The target is a cold-shock domain (CSD) protein from the Terrabacteria group: MDSGKVKFFNAEKGFGFIIVDGSNEEIFVHYSGIAAQGYKSLNEGQAVMFDIVDGRRGKQAENVKPL

The starting design is a 94-residue minibinder: SQEQIAARIEELFARLQEVRERGEPKQKAYEIIVELTDLIGKSKNFERFLRRLARIAVKEGLGQTLVQIGRFLFDDEEKVKEAKRLVKEFVAQQ

Predicted complex (target, then binder):
């Protein structure tokens, strides 16, 4: 389980990037990877927890939850 | 149509320049870059527009960000490879 802050999230396209705490690596997140029970979106600067997994288009964040 | 795609791309480049000059919120610049990438992927003038976008992205420290957006939005791995090549080229020129 990693933590980071949302760099941006484009709600229209359904994806964005998270800056991983410590490494400052940018990790892709698709709206389907947001662990939410309602509206699946993220806000710039939002603190999140997540898992890093290997997706078809490279590494991405899954199980993304607000901190 | 290809003419409409090109006109919208030109409009978005102009808007991106305004956002950059006025110091508007970073999220707005990212949204414009996402839309540009999507439209460029559909353009007959793919290489010309992508080169222009890559130059701007690299100047802004967003070269890797552009490649990652392309991995999501481009329908063809060769387009992603071209984005990587252009970013590498412009990084070397700085």
């Amino acid at each position: 389980m990693d933590s980071g802050k949302v760099k941006f999230f484009n709600a229209e396209k359904g994806f964005g990037f998270i800056i991983v705490d410590g490494s400052n690596e940018e990790i892709f997140v698709h709206y389907s990877g947001i662990a939410a029970q309602g509206y699946k979106s993220l806000n710039e600067g939002q603190a999140v927890m997540f898992d890093i997994v290997d997706g078809r288009r490279g590494k991405q964040a899954e199980n993304v939850k607000p901190l | 149509s290809q003419e409409q795609i090109a006109a919208r791309i030109e409009e978005l480049f102009a808007r991106l320049q305004e956002v950059r000059e006025r110091g508007e919120p970073k999220q707005k610049a990212y949204e414009i870059i996402v839309e540009l990438t999507d439209l460029i992927g559909k353009s007959k003038n793919f290489e010309r527009f992508l080169r222009r976008l890559a130059r701007i992205a690299v100047k802004e420290g967003l070269g890797q960000t552009l490649v990652q957006i392309g991995r999501f939005l481009f329908d063809d791995e060769e387009k992603v490879k071209e984005a990587k090549r252009l970013v590498k080229e412009f990084v070397a020129q700085q």

The site is an aromatic patch on the target's strands, formed by F8, F15, F17 and F28 and bordered by polar residues including K7, N10, K13, E26 and R57. The binder covers it with helices 2 and 4. All structures and binding effects described here are computed predictions, not measurements. Each design is made from, and compared with, the best so far, called the baseline.

## Design 1: V34->L

V34->L is predicted to weaken binding. In helix 2, the valine nestles against target F8, K13 and F15, whereas the leucine variant has no reliable modelled pose. The space probably suits a compact side chain, so V34 stays.

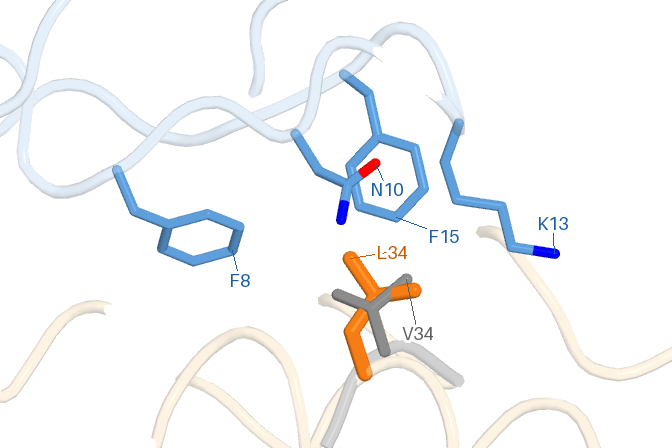
V34->L, with the old side chain in gray, the new one in orange, and target F8, N10, K13 and F15 in blue. Dashes in these pictures mark polar contacts in a single prediction; some don't hold up in repeat predictions, and the text doesn't count them.

## Design 2: F72->V

With F72->V, the modelled complex seems about as tightly bound. The helix 4 phenylalanine lies against target F15, F28 and H30, and valine keeps the first two contacts. Neither the ring nor its reach to target H30 appears essential. With nothing gained, the baseline stands.

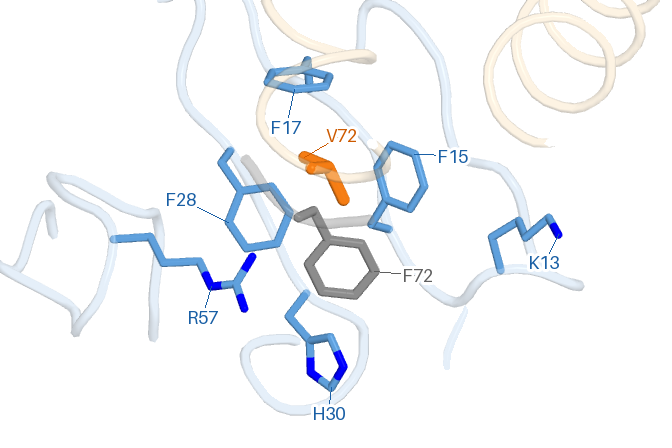
F72->V with target F15, F28, H30 and nearby residues.

## Design 3: E31->Y/Q68->I

Under E31->Y/Q68->I, the predicted interface becomes far weaker. In the baseline, binder E31 grazes target N10 and binder Q68 rests on target F17. The variant cannot be placed with confidence, so contacts do not reveal which substitution is responsible.

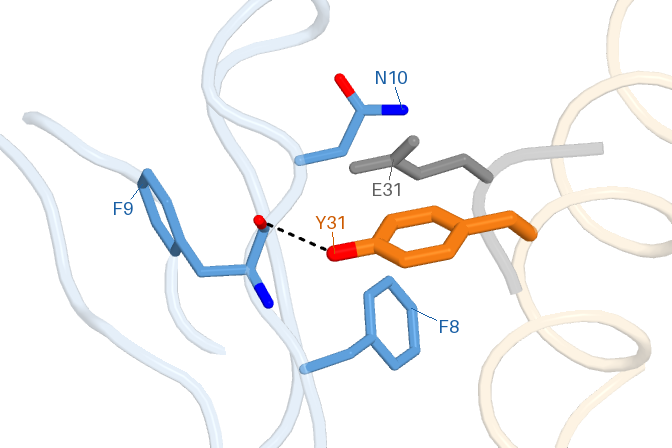
E31->Y with target F8, F9 and N10.

## Design 4: E31->T

E31->T has essentially no effect on predicted binding. Like glutamate, threonine only brushes target N10. One marginal polar contact replaces another, and the baseline keeps E31.

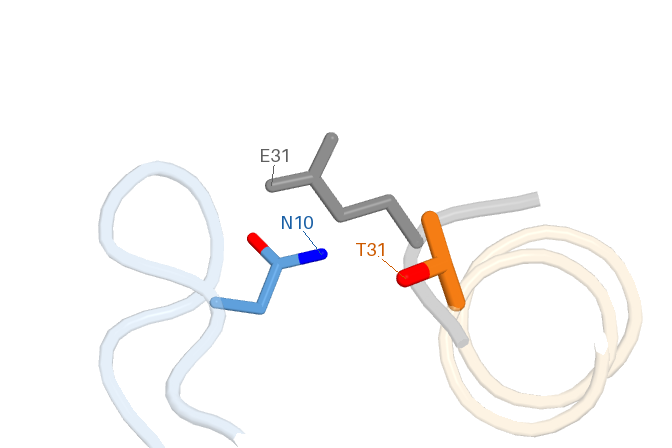
E31->T with target N10.

## Design 5: L62->E

With L62->E, the modelled complex seems more tightly bound. The helix 4 leucine hardly reaches target K7, but glutamate forms a salt bridge with it. The new negative charge also lies near target E26, a repulsion that the attraction to lysine apparently outweighs. This design becomes the baseline.

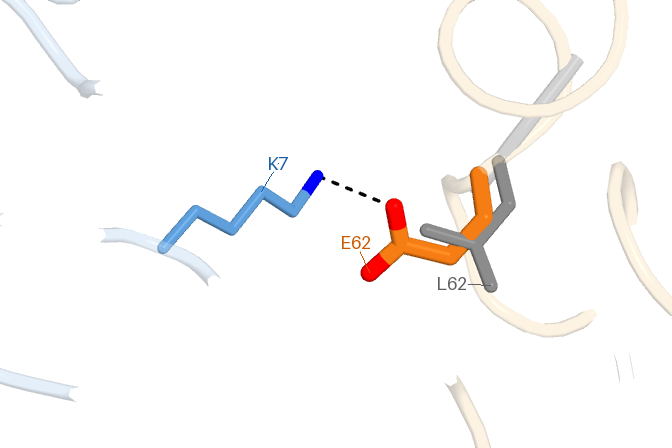
L62->E with target K7.

## Design 6: L73->Y

Under L73->Y, the computed interface becomes much weaker. Leucine sits against target F15, and with tyrosine no dependable pose emerges. A larger, rigid ring tipped with a hydroxyl may not fit here, even opposite an aromatic partner.

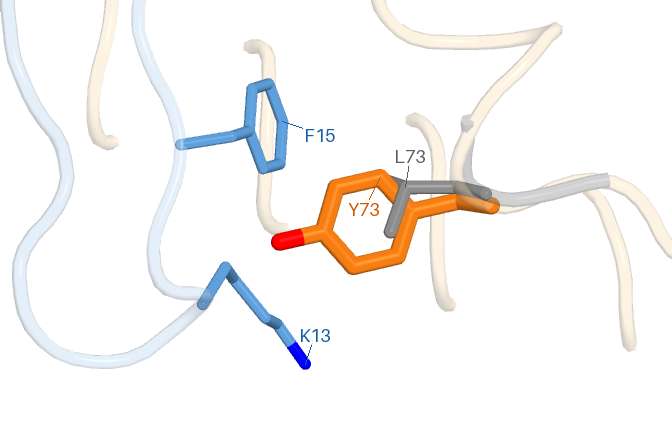
L73->Y laid onto the baseline's pose, with target K13 and F15.

## Design 7: E62->M

E62->M weakens predicted binding. Methionine gives up the salt bridge to target K7 and finds no lasting contact in its place. Both hydrophobic residues tried here trail glutamate, suggesting that this position benefits from the charge. E62 stays.

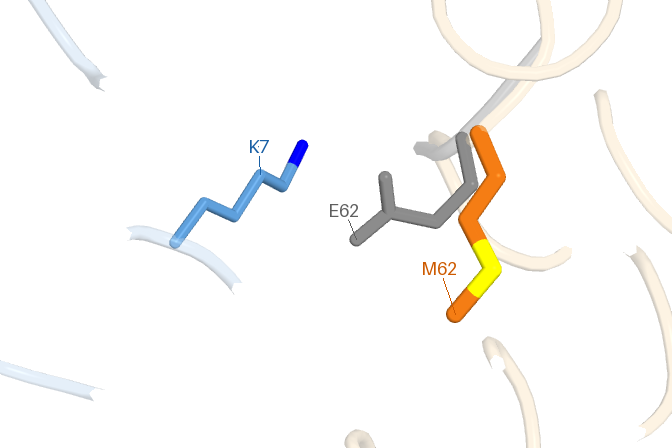
E62->M with target K7.

## Design 8: E31->V

With E31->V, the modelled complex seems more loosely bound. The faint contact with target N10 disappears, as does the hydrogen bond from binder Q27 to the backbone of target F9. Since the similarly shaped threonine is tolerated, polarity probably matters at this edge of the site.

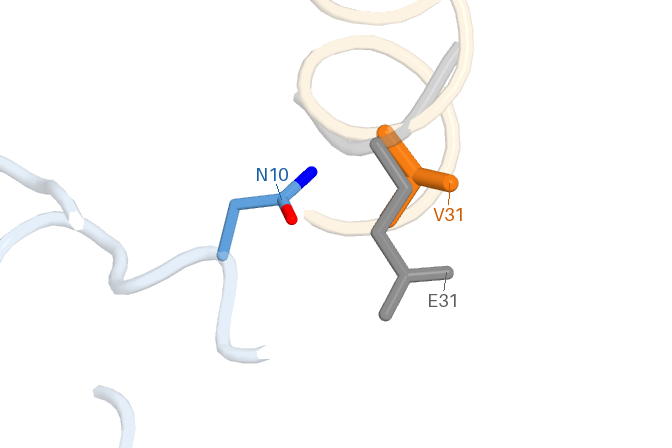
E31->V with target N10.

## Design 9: Q68->W/I69->W

Under Q68->W/I69->W, the interface is expected to become weaker. Binder residue 68 leaves target F17 for E25 and E26. Binder residue 69 keeps target F8 and F17 but trades F15 for K7 and a hydrogen bond to E26.

The whole binder shifts. Despite some new contacts, its Q27 loses the bond to target F9, and its V34 and D38 no longer pack against target K13. Making room for two large rings on helix 4 seems to unseat helix 2.

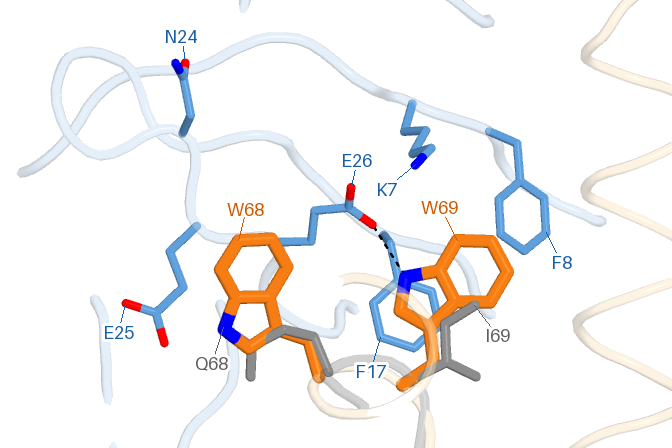
Q68->W/I69->W with target K7, F8, F17, E25 and E26, the old binder laid onto the new pose.

## Design 10: F72->D

F72->D greatly weakens predicted binding. Phenylalanine covers target F15, F28 and H30, while the aspartate variant has no trustworthy pose. A likely reason is the cost of stripping water from a carboxylate against nonpolar rings, a cost valine avoids.

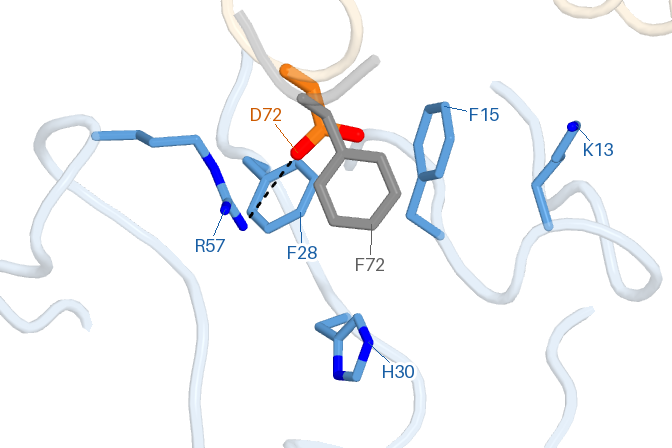
F72->D with target F15, F28, H30 and nearby residues.

## Design 11: Q68->N

With Q68->N, the modelled complex seems more tightly bound. Asparagine keeps the contact with target F17 and adds a hydrogen bond to target E26. Being one methylene shorter apparently puts the same amide group in a more useful place. N68 joins E62 in the baseline.

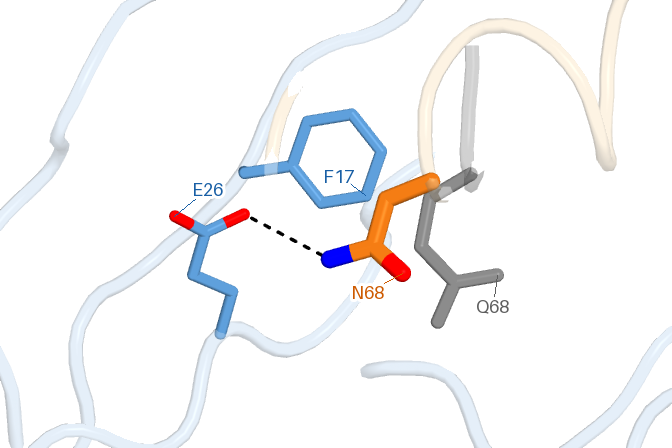
Q68->N with target F17 and E26.

## Design 12: E31->D

Under E31->D, the predicted interface becomes stronger. Where glutamate only skims target N10, aspartate hydrogen-bonds to it. Binder Q27 also gains a backbone hydrogen bond to target E44, and binder V34 now meets target N10. The charge is unchanged, so the benefit probably comes from geometry. D31 is carried forward.

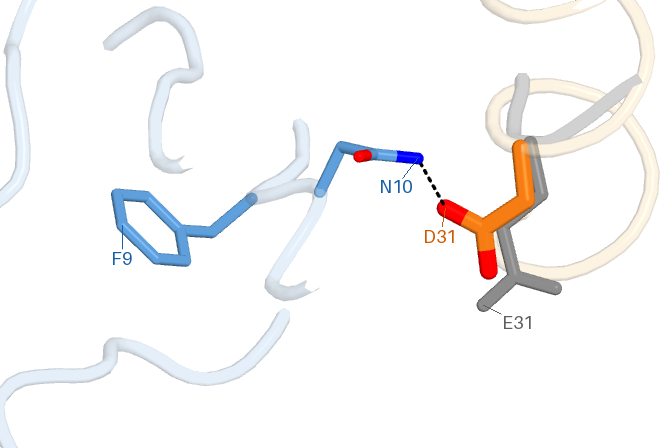
E31->D with target F9 and N10.

## Design 13: Q27->A/D38->F

Q27->A/D38->F is predicted to weaken binding. With alanine, the hydrogen bonds to target F9 and E44 are lost. Phenylalanine still leans on target K13 but cannot replace aspartate's salt bridge. Binder E35 pairs with that lysine instead, while coming near the like charge of target E12. Either substitution could account for the decline.

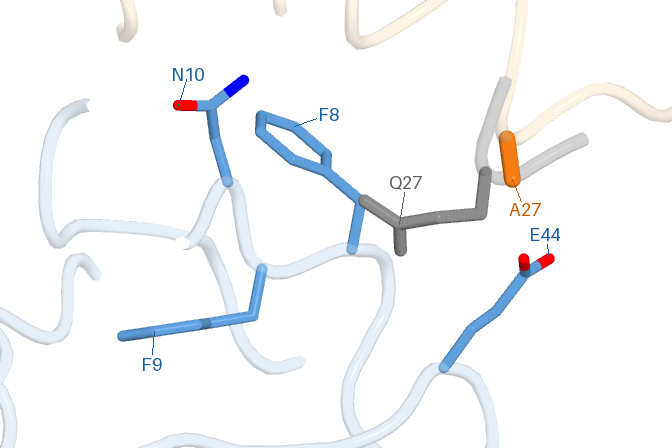
Q27->A with target F8, F9, N10 and E44.

## Design 14: Q27->K/D38->A

With Q27->K/D38->A, the modelled complex seems more loosely bound. Lysine only grazes target F9 and E44, without the hydrogen bonds, and alanine loses both packing and the salt bridge at target K13. The two effects again cannot be separated, and the baseline keeps Q27 and D38.

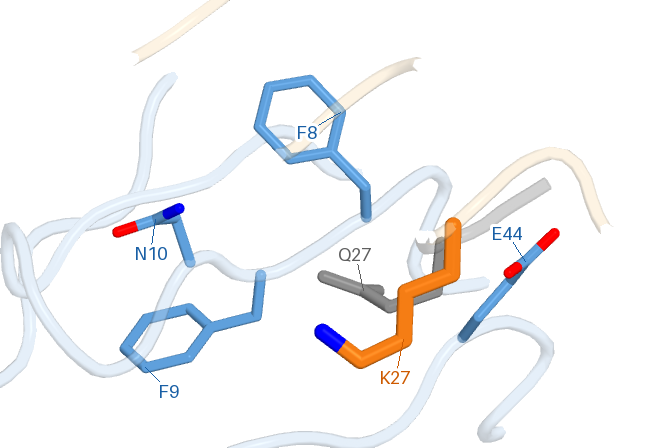
Q27->K with target F8, F9, N10 and E44.

## Design 15: N68->H/I69->M

Under N68->H/I69->M, the computed interface becomes weaker. Histidine preserves the contact with target F17 and the hydrogen bond to target E26. Isoleucine touches target F8 in this baseline, whereas methionine lies on target F15 and F17. Binder Q27 loses its backbone bond to target E44, but otherwise the contacts offer little explanation.

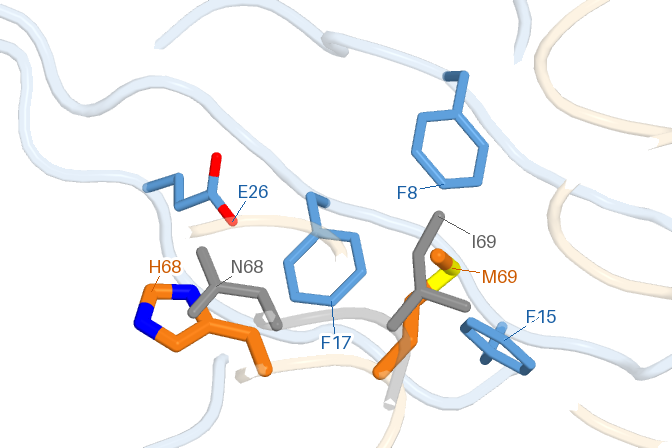
N68->H/I69->M with target F8, F15, F17 and E26.

## Design 16: Y30->F/F72->Q

Y30->F/F72->Q improves predicted binding. Without its hydroxyl, the ring at binder position 30 still lies against target K7 and F8. Glutamine keeps the contacts with target F15 and F28, and a backbone hydrogen bond to target R57 replaces packing against that residue. Binder Q27 also gains contact with target F8. Neither substitution is tested alone, so the gain belongs to the pair, and both enter the baseline.

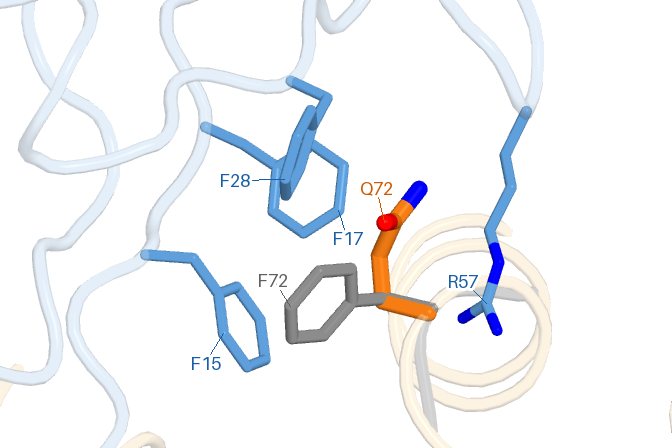
F72->Q with target F15, F17, F28 and R57.

## Design 17: E62->D/I69->V

With E62->D/I69->V, the modelled complex seems far more loosely bound. The binder changes pose. Aspartate lacks the salt bridge to target K7 and merely brushes target K13, while valine leaves target F8 and has no stable partner. Each side chain is one carbon shorter, so lost reach at either position may be the cause.

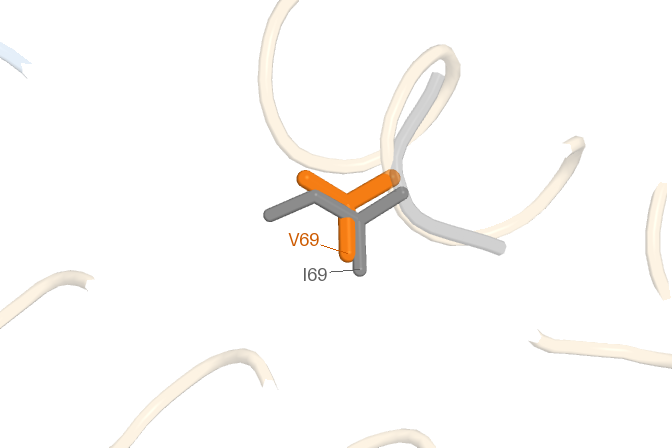
I69->V, with the old binder laid onto the new pose.

## Design 18: Q72->D

Under Q72->D, the predicted interface becomes much weaker. Glutamine contacts target F15, F28 and R57, but aspartate again leaves the pose uncertain. This position appears to accept a neutral polar group beside the aromatic patch, though not a short, charged one.

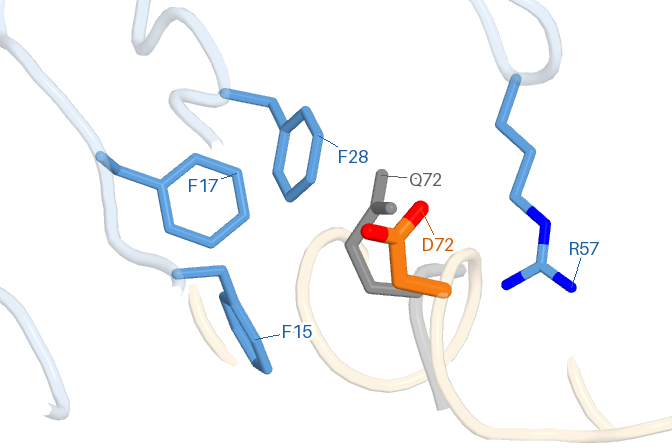
Q72->D laid onto the baseline's pose, with target F15, F17, F28 and R57.

## Design 19: N68->F/L73->W

N68->F/L73->W sharply weakens predicted binding, and no convincing pose results. Phenylalanine cannot supply asparagine's hydrogen bond to target E26, and tryptophan may crowd leucine's place on target F15. Crowding would agree with the L73->Y result, although either substitution could contribute.

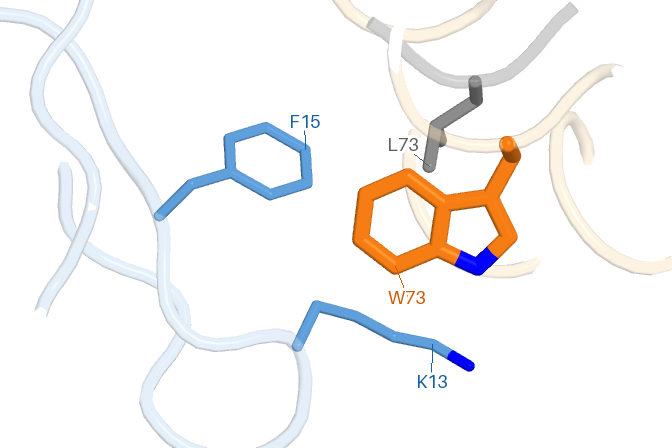
L73->W with target K13 and F15.

## What this target wants

The best design carries Y30->F/E31->D/L62->E/Q68->N/F72->Q. It has a confidently modelled interface and is predicted to bind far better than the start.

Its sequence is: SQEQIAARIEELFARLQEVRERGEPKQKAFDIIVELTDLIGKSKNFERFLRRLARIAVKEGEGQTLVNIGRQLFDDEEKVKEAKRLVKEFVAQQ

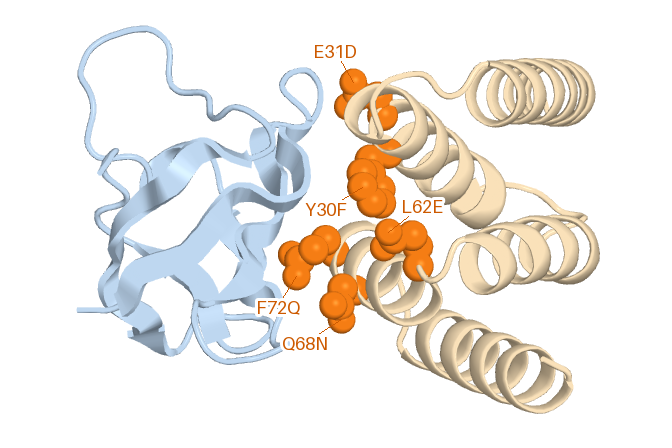
The final complex, with the target in pale blue, the binder in pale orange, and side chains that differ from the start as orange spheres.

The predictions favor closely fitted hydrophobic side chains over the target's aromatic patch: the binder's F30, V34 and I69 on target F8, and its V34 and L73 on target F15. Binder position 72 covers target F15 and F28 with any of three uncharged residues: phenylalanine, valine or, in the best design, glutamine.

Around the patch, they favor polar side chains of suitable length. On helix 2, Q27 bonds to the backbone of target F9, D31 to target N10, and D38 pairs with target K13. On helix 4, E62 pairs with target K7, T65 bonds to target K7 and E26, and N68 to target E26.

They disfavor aspartate at binder position 72, extra bulk at 34 or 73, and hydrophobic residues at 31 or 62. Evidence from paired substitutions also argues against large rings at 68, replacing I69, or giving up Q27 and D38 together.